# A nanobody against 2-amino-4-deoxychorismate dehydrogenase

Target, a bacterial 2-amino-4-deoxychorismate dehydrogenase (possibly one domain of it): MKPVRVLGISGSPRRNGNTELLIREFMRGAEAGGHKTELIILAELKISPCTSCGSCQKTGKCIINDDMQLMHKKLLEVDCIVFASPIYFCGVSAQLKSFIDRCQTLWSRKYILKQELISPDKGKRSGYFISTAGNKDYNKVFEGAIFTVKAIFNTLDIKYTGELFFKDMEHKGDILKHPDALKMAFEAGTSLGM

Starting nanobody: QVQLQESGGGLVQAGDSLRLSCAASGRTFSLKTMGWFRQAPGKEREFVAASFLSAYYADSVKGRFTISRNNAKNTVYLQMNSLKPEDTAVYYCVASEKINFYYGVPSPANAYWGQGTQVTVSS

Folding the sequences together gives this model.
């Protein structure tokens, strides 16, 4: 198996929350599987929301000069992207949503400027979504977030290949009440490229 | 394009055992996870067990239920021991091309489901 580059994006609004612990285990599993990994913690970055200015439709570049400027290249270079976010109001966190909305630049390159985002020589790219919700009884709690993540993966020419969802995770540390959850995340990471 | 067929359900007494089987047919080479969910009357479907690299179980069945898988036959089994009236439910085989592990119902777009087999445990 050729090693792949794996980019993890944690949208947890605070450090060491349930979803951050899950994506860390996923990334640890990917590293154990022989892959190169990088984990980005969005709460530690300065990424302003998209302002809908329209500049990227003309230039293919975002005019907002913040930490997002480094991220467009990373998203296009890696073989696998993992998004992690707790559920807020049936969607991803504000941190992750702001990051995703700033990918309007890449959407504009692809659909407005008709540019080829990914070299045809690059192999198939994969995507994973990890999420937690406090609600234990609402089965559709992840559906809105899934639609959001599938939309950005489609823009990036990434196949949605896996998901790890856990309900009943209201408070920090609740992941420890599900002793297999971290093991599941680790195993999912080791299975990349299988 | 994957079809799942469960068998092995029935009526038993508390303390008895049952073994459920689920055979997958069609385009099975892409399946990554196979498992079992159950739905009691008036309740939501709940996770029971899944087979991936390891076997995973809901807390309510750990130590009593064992999932196993025969990849040559594309069949997953659920050995249910020490059955309780609370285990009464329709048991659904589930299979996915994705890694779907959560304590709720997988997204319907990400999973294939069997028709279900009734398990009834009398007290």
């Amino acid at each position: 198996m050729k090693p792949v580059r794996v980019l993890g994006i944690s949208g947890s609004p605070r450090r060491n929350g349930n979803t951050e612990l899950l994506i860390r285990e996923f990334m640890r599993g990917a590293e154990a599987g022989g892959h190169k990994t990088e984990l980005i913690i969005l709460a530690e970055l300065k990424i302003s929301p998209c302002t809908s200015c329209g500049s990227c439709q003309k230039t293919g570049k975002c005019i907002i000069n913040d930490d997002m400027q480094l991220m467009h290249k990373k998203l296009l270079e890696v073989d696998c992207i993992v998004f992690a976010s707790p559920i807020y109001f049936c969607g991803v966190s504000a941190q992750l949503k702001s990051f995703i909305d700033r990918c309007q630049t890449l959407w504009s390159r692809k659909y407005i400027l008709k540019q080829e985002l990914i070299s045809p020589d690059k192999g198939k790219r994969s995507g994973y979504f990890i999420s937690t919700a406090g609600n234990k009884d609402y089965n559709k709690v992840f559906e809105g977030a899934i639609f959001t993540v599938k939309a950005i993966f489609n823009t990036l020419d990434i196949k949605y290949t896996g998901e790890l969802f856990f309900k009943d995770m209201e408070h920090k540390g609740d992941i420890l009440k599900h002793p297999d959850a971290l093991k599941m995340a680790f195993e999912a990471g080791t299975s990349l490229g299988m | 394009q994957v079809q799942l067929q469960e068998s092995g359900g029935g009526l038993v007494q508390a303390g008895d055992s049952l073994r459920l089987s689920c055979a997958a047919s069609g385009r099975t080479f892409s399946l990554k996870t196979m498992g079992w969910f159950r739905q009691a009357p008036g309740k939501e479907r709940e996770f029971v067990a899944a087979s991936f690299l390891s076997a995973y179980y809901a807390d309510s069945v750990k130590g009593r239920f064992t999932i196993s898988r025969n990849n040559a036959k594309n069949t997953v089994y659920l050995q249910m021991n020490s059955l309780k009236p609370e285990d009464t439910a329709v048991y659904y085989c589930v299979a996915s091309e994705k890694i779907n592990f959560y304590y709720g119902v997988p997204s319907p777009a990400n999973a294939y489901w069997g028709q279900g087999t009734q398990v009834t445990v009398s007290s």

The site combined a β-strand, running from Gly162 to Lys167, with neighbouring loops and a helix bearing Asp180, Lys183, Met184 and Glu187. The nanobody's CDR3 loop lay along the strand, and CDR2 faced the helix. Numbering is sequential along each chain rather than by an antibody scheme, so every residue cited from 128 upward is the target's, and the rest are the nanobody's.

All structures here were predicted and all outcomes computed, with nothing measured. Each mutant was made from, and compared with, the baseline: the best design up to that point.

## 1. F52N/Y57L/D59E/Y103H

Phe52 rested on the target's Glu187 and Ala188, and Tyr103 on Phe166 and His178. Tyr57 grazed Asp180, while Asp59 had no regular partner. Predicted binding was sharply reduced. The mutant found no reliable placement, perhaps because smaller polar groups had replaced aromatic rings in both loops.

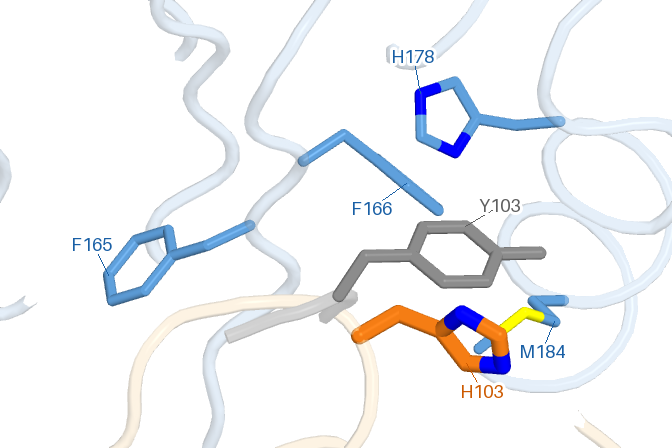
Y103H beside Phe165, Phe166, His178 and Met184, with the old side chain gray, the new one orange and target residues blue. Only one of the repeated predictions is pictured each time, with dashes for its possible hydrogen bonds; a bond that most other predictions lack is treated as absent in the text.

## 2. F52R/L53N/Y56F/Y102E

Phe52 and Leu53 leaned on Glu187. Tyr56 hydrogen-bonded to it and lay across Asp180, Lys183 and Met184, while Tyr102 met Phe142 and Phe165. This mutant ranked far worse, and its position on the target was uncertain. A carboxylate beside two phenylalanines would be costly to bury, though any of the swaps may have contributed.

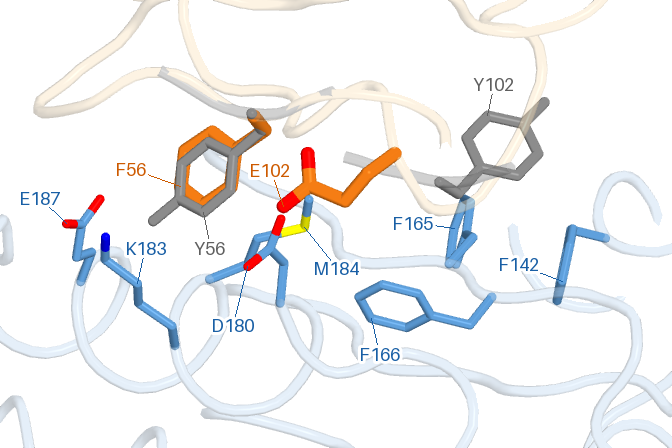
Y102E and Y56F, laid onto the baseline pose, near Phe142, Phe165, Met184 and Glu187.

## 3. Y56L/F101Y

Tyr56 covered part of the helix, and Phe101 paired its backbone with the target's Phe165. The modelled interface deteriorated severely, leaving no trustworthy pose. Leucine may have covered the helix poorly, or the added hydroxyl at 101 may have lacked room.

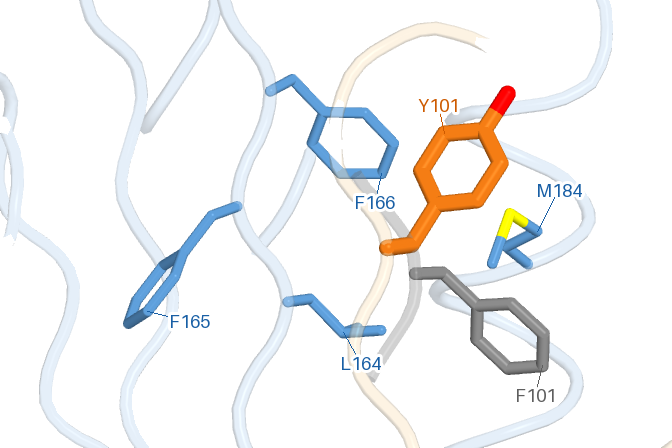
F101Y beside Leu164, Phe165, Phe166 and Met184.

## 4. Y56F/P108S

The first swap removed the hydroxyl through which Tyr56 bonded to Glu187; Pro108 had no lasting target contact. Predicted binding was improved, and this mutant became the baseline.

Phe56 still lay against Asp180, Lys183, Met184 and Glu187, suggesting that the ring mattered more than its hydroxyl. Ser108 found no steady partner, but Ser107 gained a hydrogen bond to Glu163, while Lys98 stopped packing against Tyr160. Removing proline may have let CDR3 settle differently, although neither swap was tested alone.

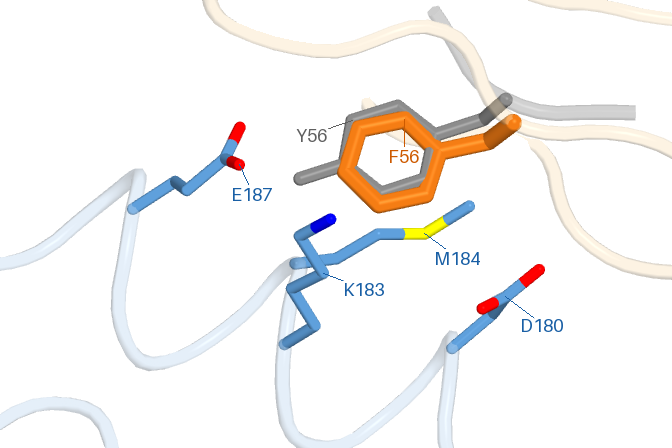
Y56F against Asp180, Lys183, Met184 and Glu187.

## 5. S54K/N100H

Ser54 held Glu187 through both backbone and side chain, whereas Asn100 only brushed Glu163. The pair was predicted to diminish binding greatly, and no dependable pose emerged. Lysine complements glutamate in charge, but probably could not reproduce serine's short-range bonding.

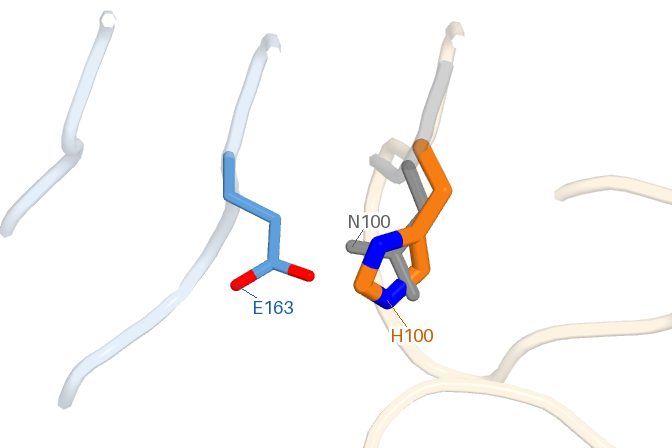
N100H next to Glu163.

## 6. F29S/A55T/N100S/P106A

Phe29 and Ala55 had no persistent contacts, Asn100 skimmed Glu163, and Pro106 rested on Asn139. The modelled interface improved greatly, making this the new baseline.

Thr55 formed a backbone hydrogen bond to Lys183, Ile99 paired its backbone with Thr161, Leu53 reached Met194, and Lys98 regained Tyr160. Bonds from Lys32 to Met194 and Glu44 to Asn139 disappeared. Ser29 and Ala106 had no steady contacts, and Ser100 remained marginal, so the benefit probably came from a reseating of the loops that no single swap can claim.

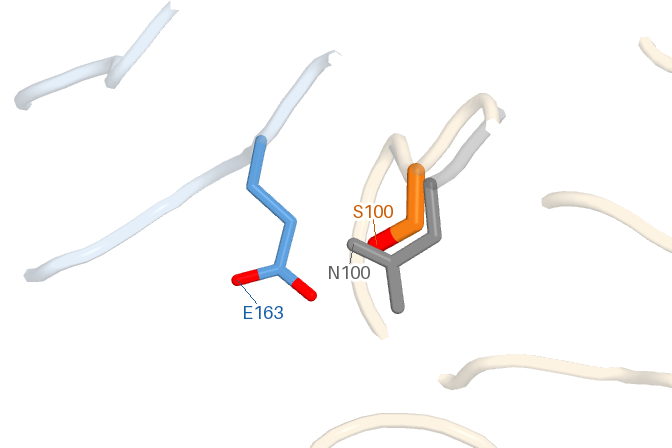
N100S next to Glu163.

## 7. K98L/V105S

Lys98 lay on Tyr160 and Thr161 and bonded to the Tyr160 backbone; Val105 touched Phe142 and Lys167. Together the swaps were predicted to boost binding substantially, and both were carried forward.

Leu98 packed against Tyr160, Thr161 and Glu163, while Ser105 hydrogen-bonded to Lys167 and Asp168. Elsewhere, Tyr103 reached Met169, and Asp59 bonded to His178 as Tyr103 lost its own bond there. Each swap plausibly suited its surroundings: leucine offered nonpolar bulk without a charge near the target's Lys150, and serine offered a hydroxyl to charged neighbours.

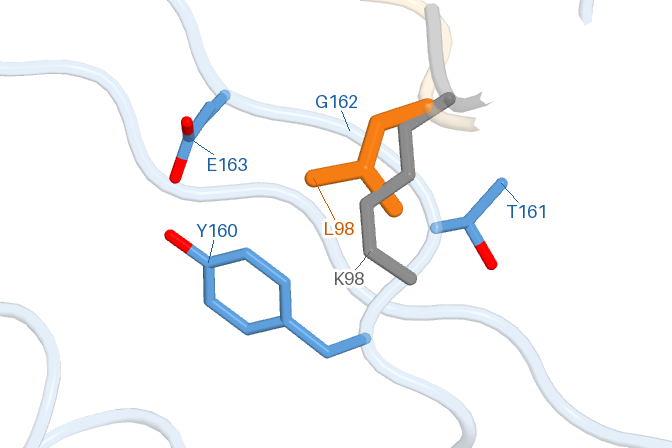
K98L against Tyr160, Thr161, Gly162 and Glu163.

## 8. F56Y/L98G/I99V/A106P

Phe56 sat on the helix and Leu98 by the start of the strand. Ile99 touched Tyr128 and Ala188 and paired with Thr161 and Glu163, while Ala106 now lay against Phe142 and Phe165. The result ranked far below the baseline.

The pose shifted. Tyr56 recovered its bond to Glu187, but Gly98 hardly reached Thr161, Val99 lost the backbone pairing, and Pro106 made no steady contact. A flexible glycine and a rigid proline may both have disturbed CDR3.

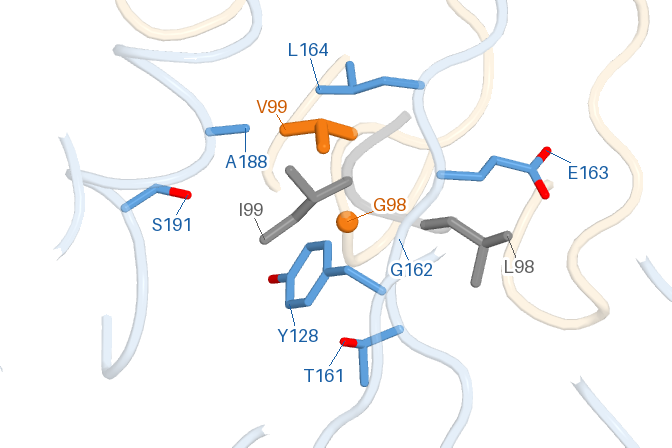
I99V and L98G near Tyr128, Thr161, Glu163 and Ala188.

## 9. S54A/A106V

Ser54 gripped Glu187, and Ala106 nestled against Phe142 and Phe165. Predicted binding fell steeply. Ala54 lost the bonds to Glu187, and those from Thr55, Tyr57 and Asp59 to the target went too. Val106 kept Phe142 but exchanged Phe165 for Lys167. The missing hydroxyl may have loosened CDR2, with valine's bulk a possible further cost.

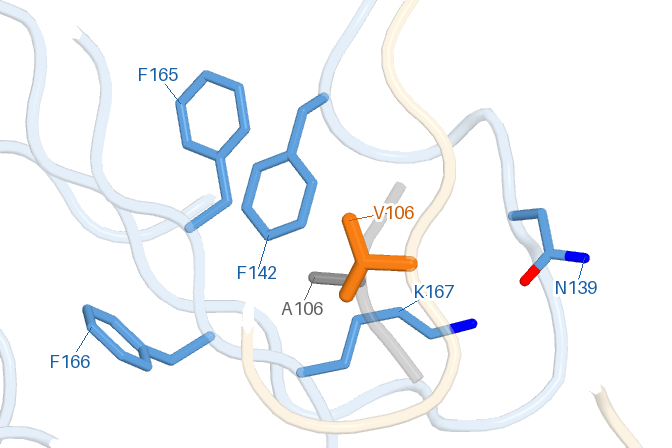
A106V near Phe142, Phe165 and Lys167.

## 10. Y103L/G104L

Tyr103 paired its backbone with Phe165 and Lys167 and packed among Phe166, Met169, His178, Ala181 and Met184. Gly104 lightly touched Lys167 and Asp168. The modelled interface deteriorated markedly.

Leu103 lay against Phe142 and Lys167 instead, without the backbone pairing, and Leu104 only grazed Glu163. Leucine may have filled the tyrosine's pocket poorly, or the turn may have needed glycine's flexibility.

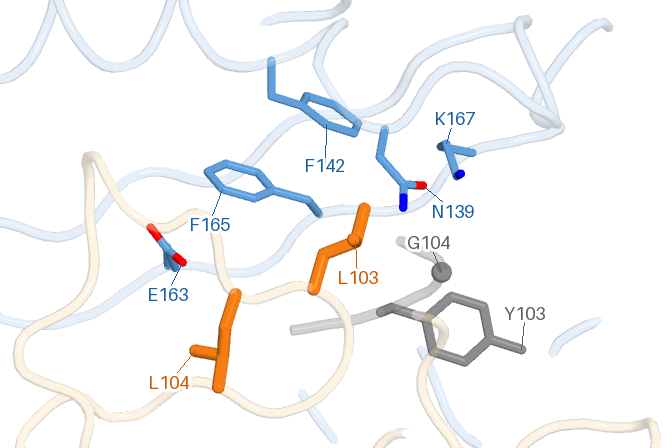
Y103L and G104L near Phe142, Glu163, Phe165 and Lys167, with the old binder laid onto the new pose.

## 11. F52I/L98S

Phe52 covered Glu187 and Ser191, and Leu98 covered Tyr160, Thr161 and Glu163. These swaps were predicted to weaken binding considerably. Ile52 scarcely met Glu187, and Ser98 traded its packing for a hydrogen bond to the Thr161 backbone. Neighbouring CDR2 contacts also vanished, so the new bond apparently could not repay the lost surface.

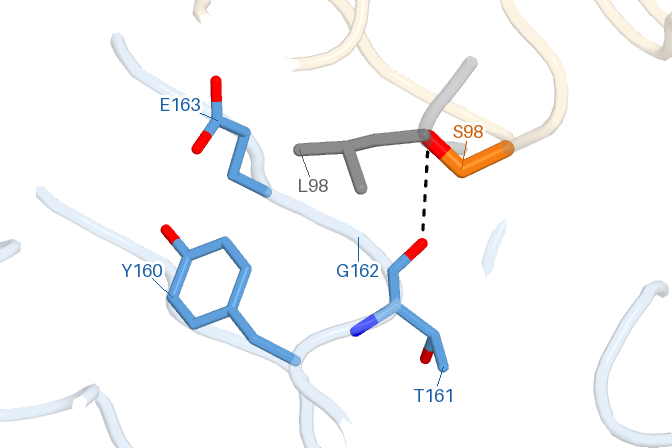
L98S beside Tyr160, Thr161, Gly162 and Glu163.

## 12. S54K/F56Y/S100R/Y103M

Ser54 and Phe56 engaged Glu187, Ser100 lay against Glu163, and Tyr103 filled the pocket by Phe166. The mutant ranked much worse and could not be placed with confidence. Adding positive charges near the glutamates did not rescue it, possibly because the serine hydroxyl at 54 and the ring at 103 were both gone.

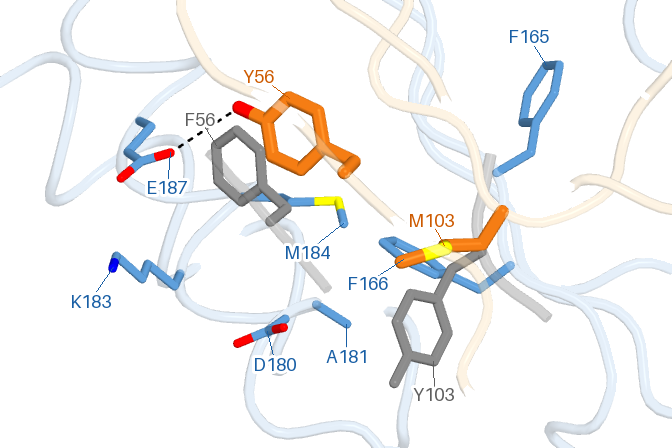
Y103M and F56Y near Phe166, Ala181, Met184 and Glu187.

## 13. I99V/S105T

Ile99 packed against Tyr128 and Ala188 while pairing with the strand, and Ser105 bonded to Lys167 and Asp168. Predicted binding was essentially unchanged, and the baseline was kept.

Val99 preserved isoleucine's contacts, and Thr105 held Asp168, though not Lys167. Retaining β-branching at one position and a hydroxyl at the other apparently sufficed. Valine alone was therefore an unlikely cause of the loss in mutant 8.

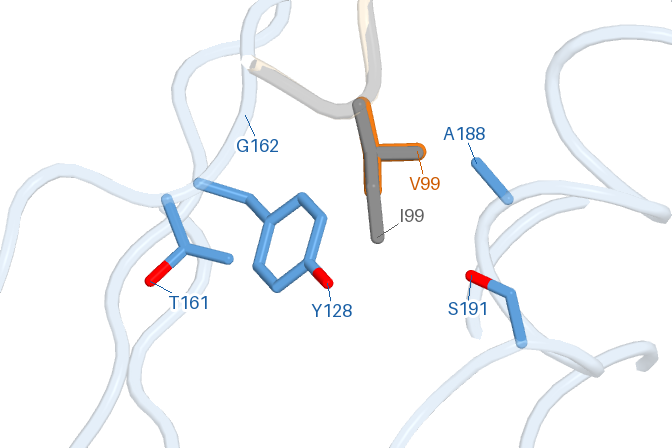
I99V near Tyr128, Thr161, Ala188 and Ser191.

## 14. L53H/I99M

Leu53 touched Glu187, Ser191 and Met194 and made a backbone bond to Glu187; Ile99 sat between Tyr128 and Ala188. The modelled interface became much poorer.

Met99 kept the strand pairing but touched Ser191 instead of Ala188, and His53 retained only Met194. Backbone bonds from Ser54 and Thr55 were lost, and Asp59 came close to the like-charged Asp180. Either swap could have pushed CDR2 out of register.

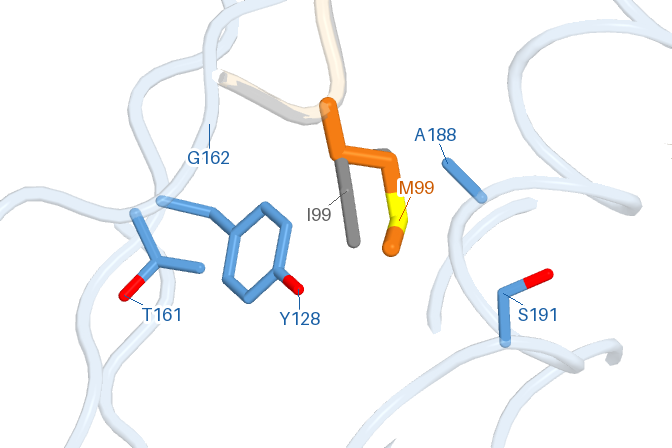
I99M near Tyr128, Thr161, Ala188 and Ser191.

## 15. A50F/F56V/G104W/S105Q

Ala50 just reached Met184, and Phe56 lay on the helix. Gly104 and Ser105 faced Lys167 and Asp168. Predicted binding was heavily reduced, with no convincing pose. Enlarging three small residues may have crowded the interface, while valine removed the ring at 56.

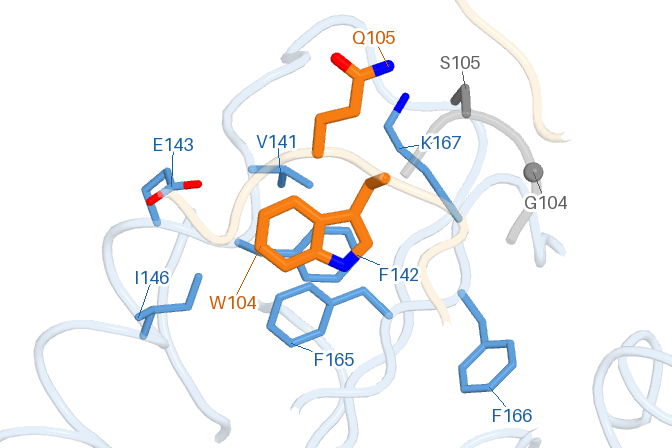
G104W and S105Q, laid onto the baseline pose, near Phe142, Ile146, Phe165 and Lys167.

## 16. L98R/S107N

Leu98 packed by the start of the strand, and Ser107 bonded to the Asn139 backbone. This pair ranked far behind the baseline. Arg98 still touched Tyr160 and Thr161 but brought its charge near Lys150, a likely source of repulsion. Asn107 lost the bond and merely brushed Glu143, Ile146 and Phe165, while Tyr103 shed much of its packing.

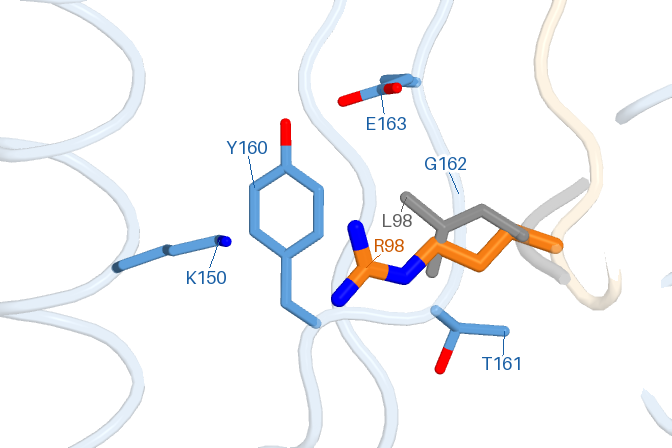
L98R near Lys150, Tyr160, Thr161 and Glu163.

## 17. F52N/S54T

Phe52 lay over Glu187 and Ser191, and Ser54 bonded to Glu187. A large drop in binding was predicted, and the pose became indeterminate. Threonine kept a hydroxyl, so the cause may have been its extra methyl group, the lost ring at 52, or both.

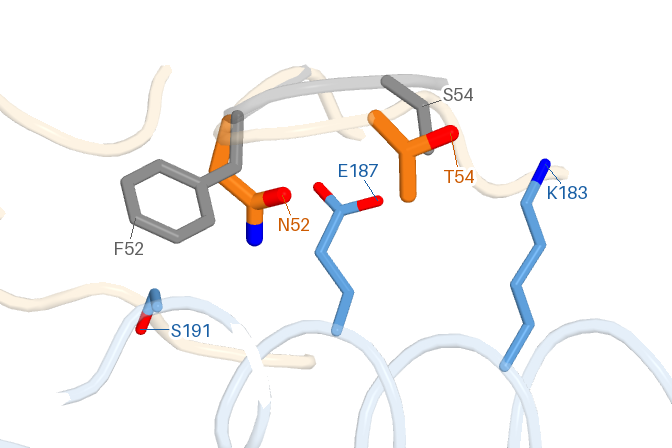
S54T and F52N, laid onto the baseline pose, near Lys183, Glu187 and Ser191.

## The best design

Mutant 7 was the overall best, ranking far above the start with a confidently predicted interface. It carried F29S/A55T/Y56F/K98L/N100S/V105S/P106A/P108S.

Final nanobody: QVQLQESGGGLVQAGDSLRLSCAASGRTSSLKTMGWFRQAPGKEREFVAASFLSTFYADSVKGRFTISRNNAKNTVYLQMNSLKPEDTAVYYCVASELISFYYGSASSANAYWGQGTQVTVSS

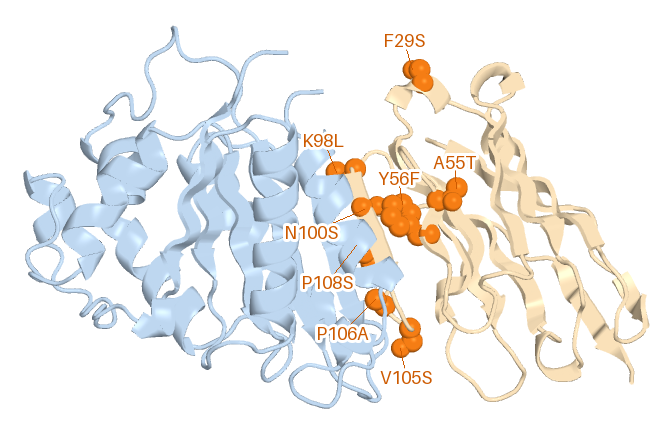
The final complex, with the target pale blue, the nanobody pale orange and side chains that differ from the start as orange spheres.

## What this target wants

The predictions favored a CDR3 that pairs with the target's backbone from Thr161 to Lys167, through nanobody positions 99, 101 and 103. The preferred side chains were leucine at 98, isoleucine or valine at 99, and aromatic rings at 101 to 103, with Tyr103 seated by Phe166. Small residues suited the stretch beyond: glycine at 104, serine or threonine at 105 for Asp168, alanine at 106 and serine at 107.

On the helix, they favored Phe52, Leu53 and Phe56 for packing, with Ser54 hydrogen-bonded to Glu187. The framework's Lys62 added a salt bridge to Asp180.

Because swaps always came in groups, these preferences remain inferences. The predictions argued against losing the rings at 52, 56 or 103, replacing Ser54, shrinking position 98 or putting a positive charge there near Lys150, and adding bulk or proline around 104 to 107.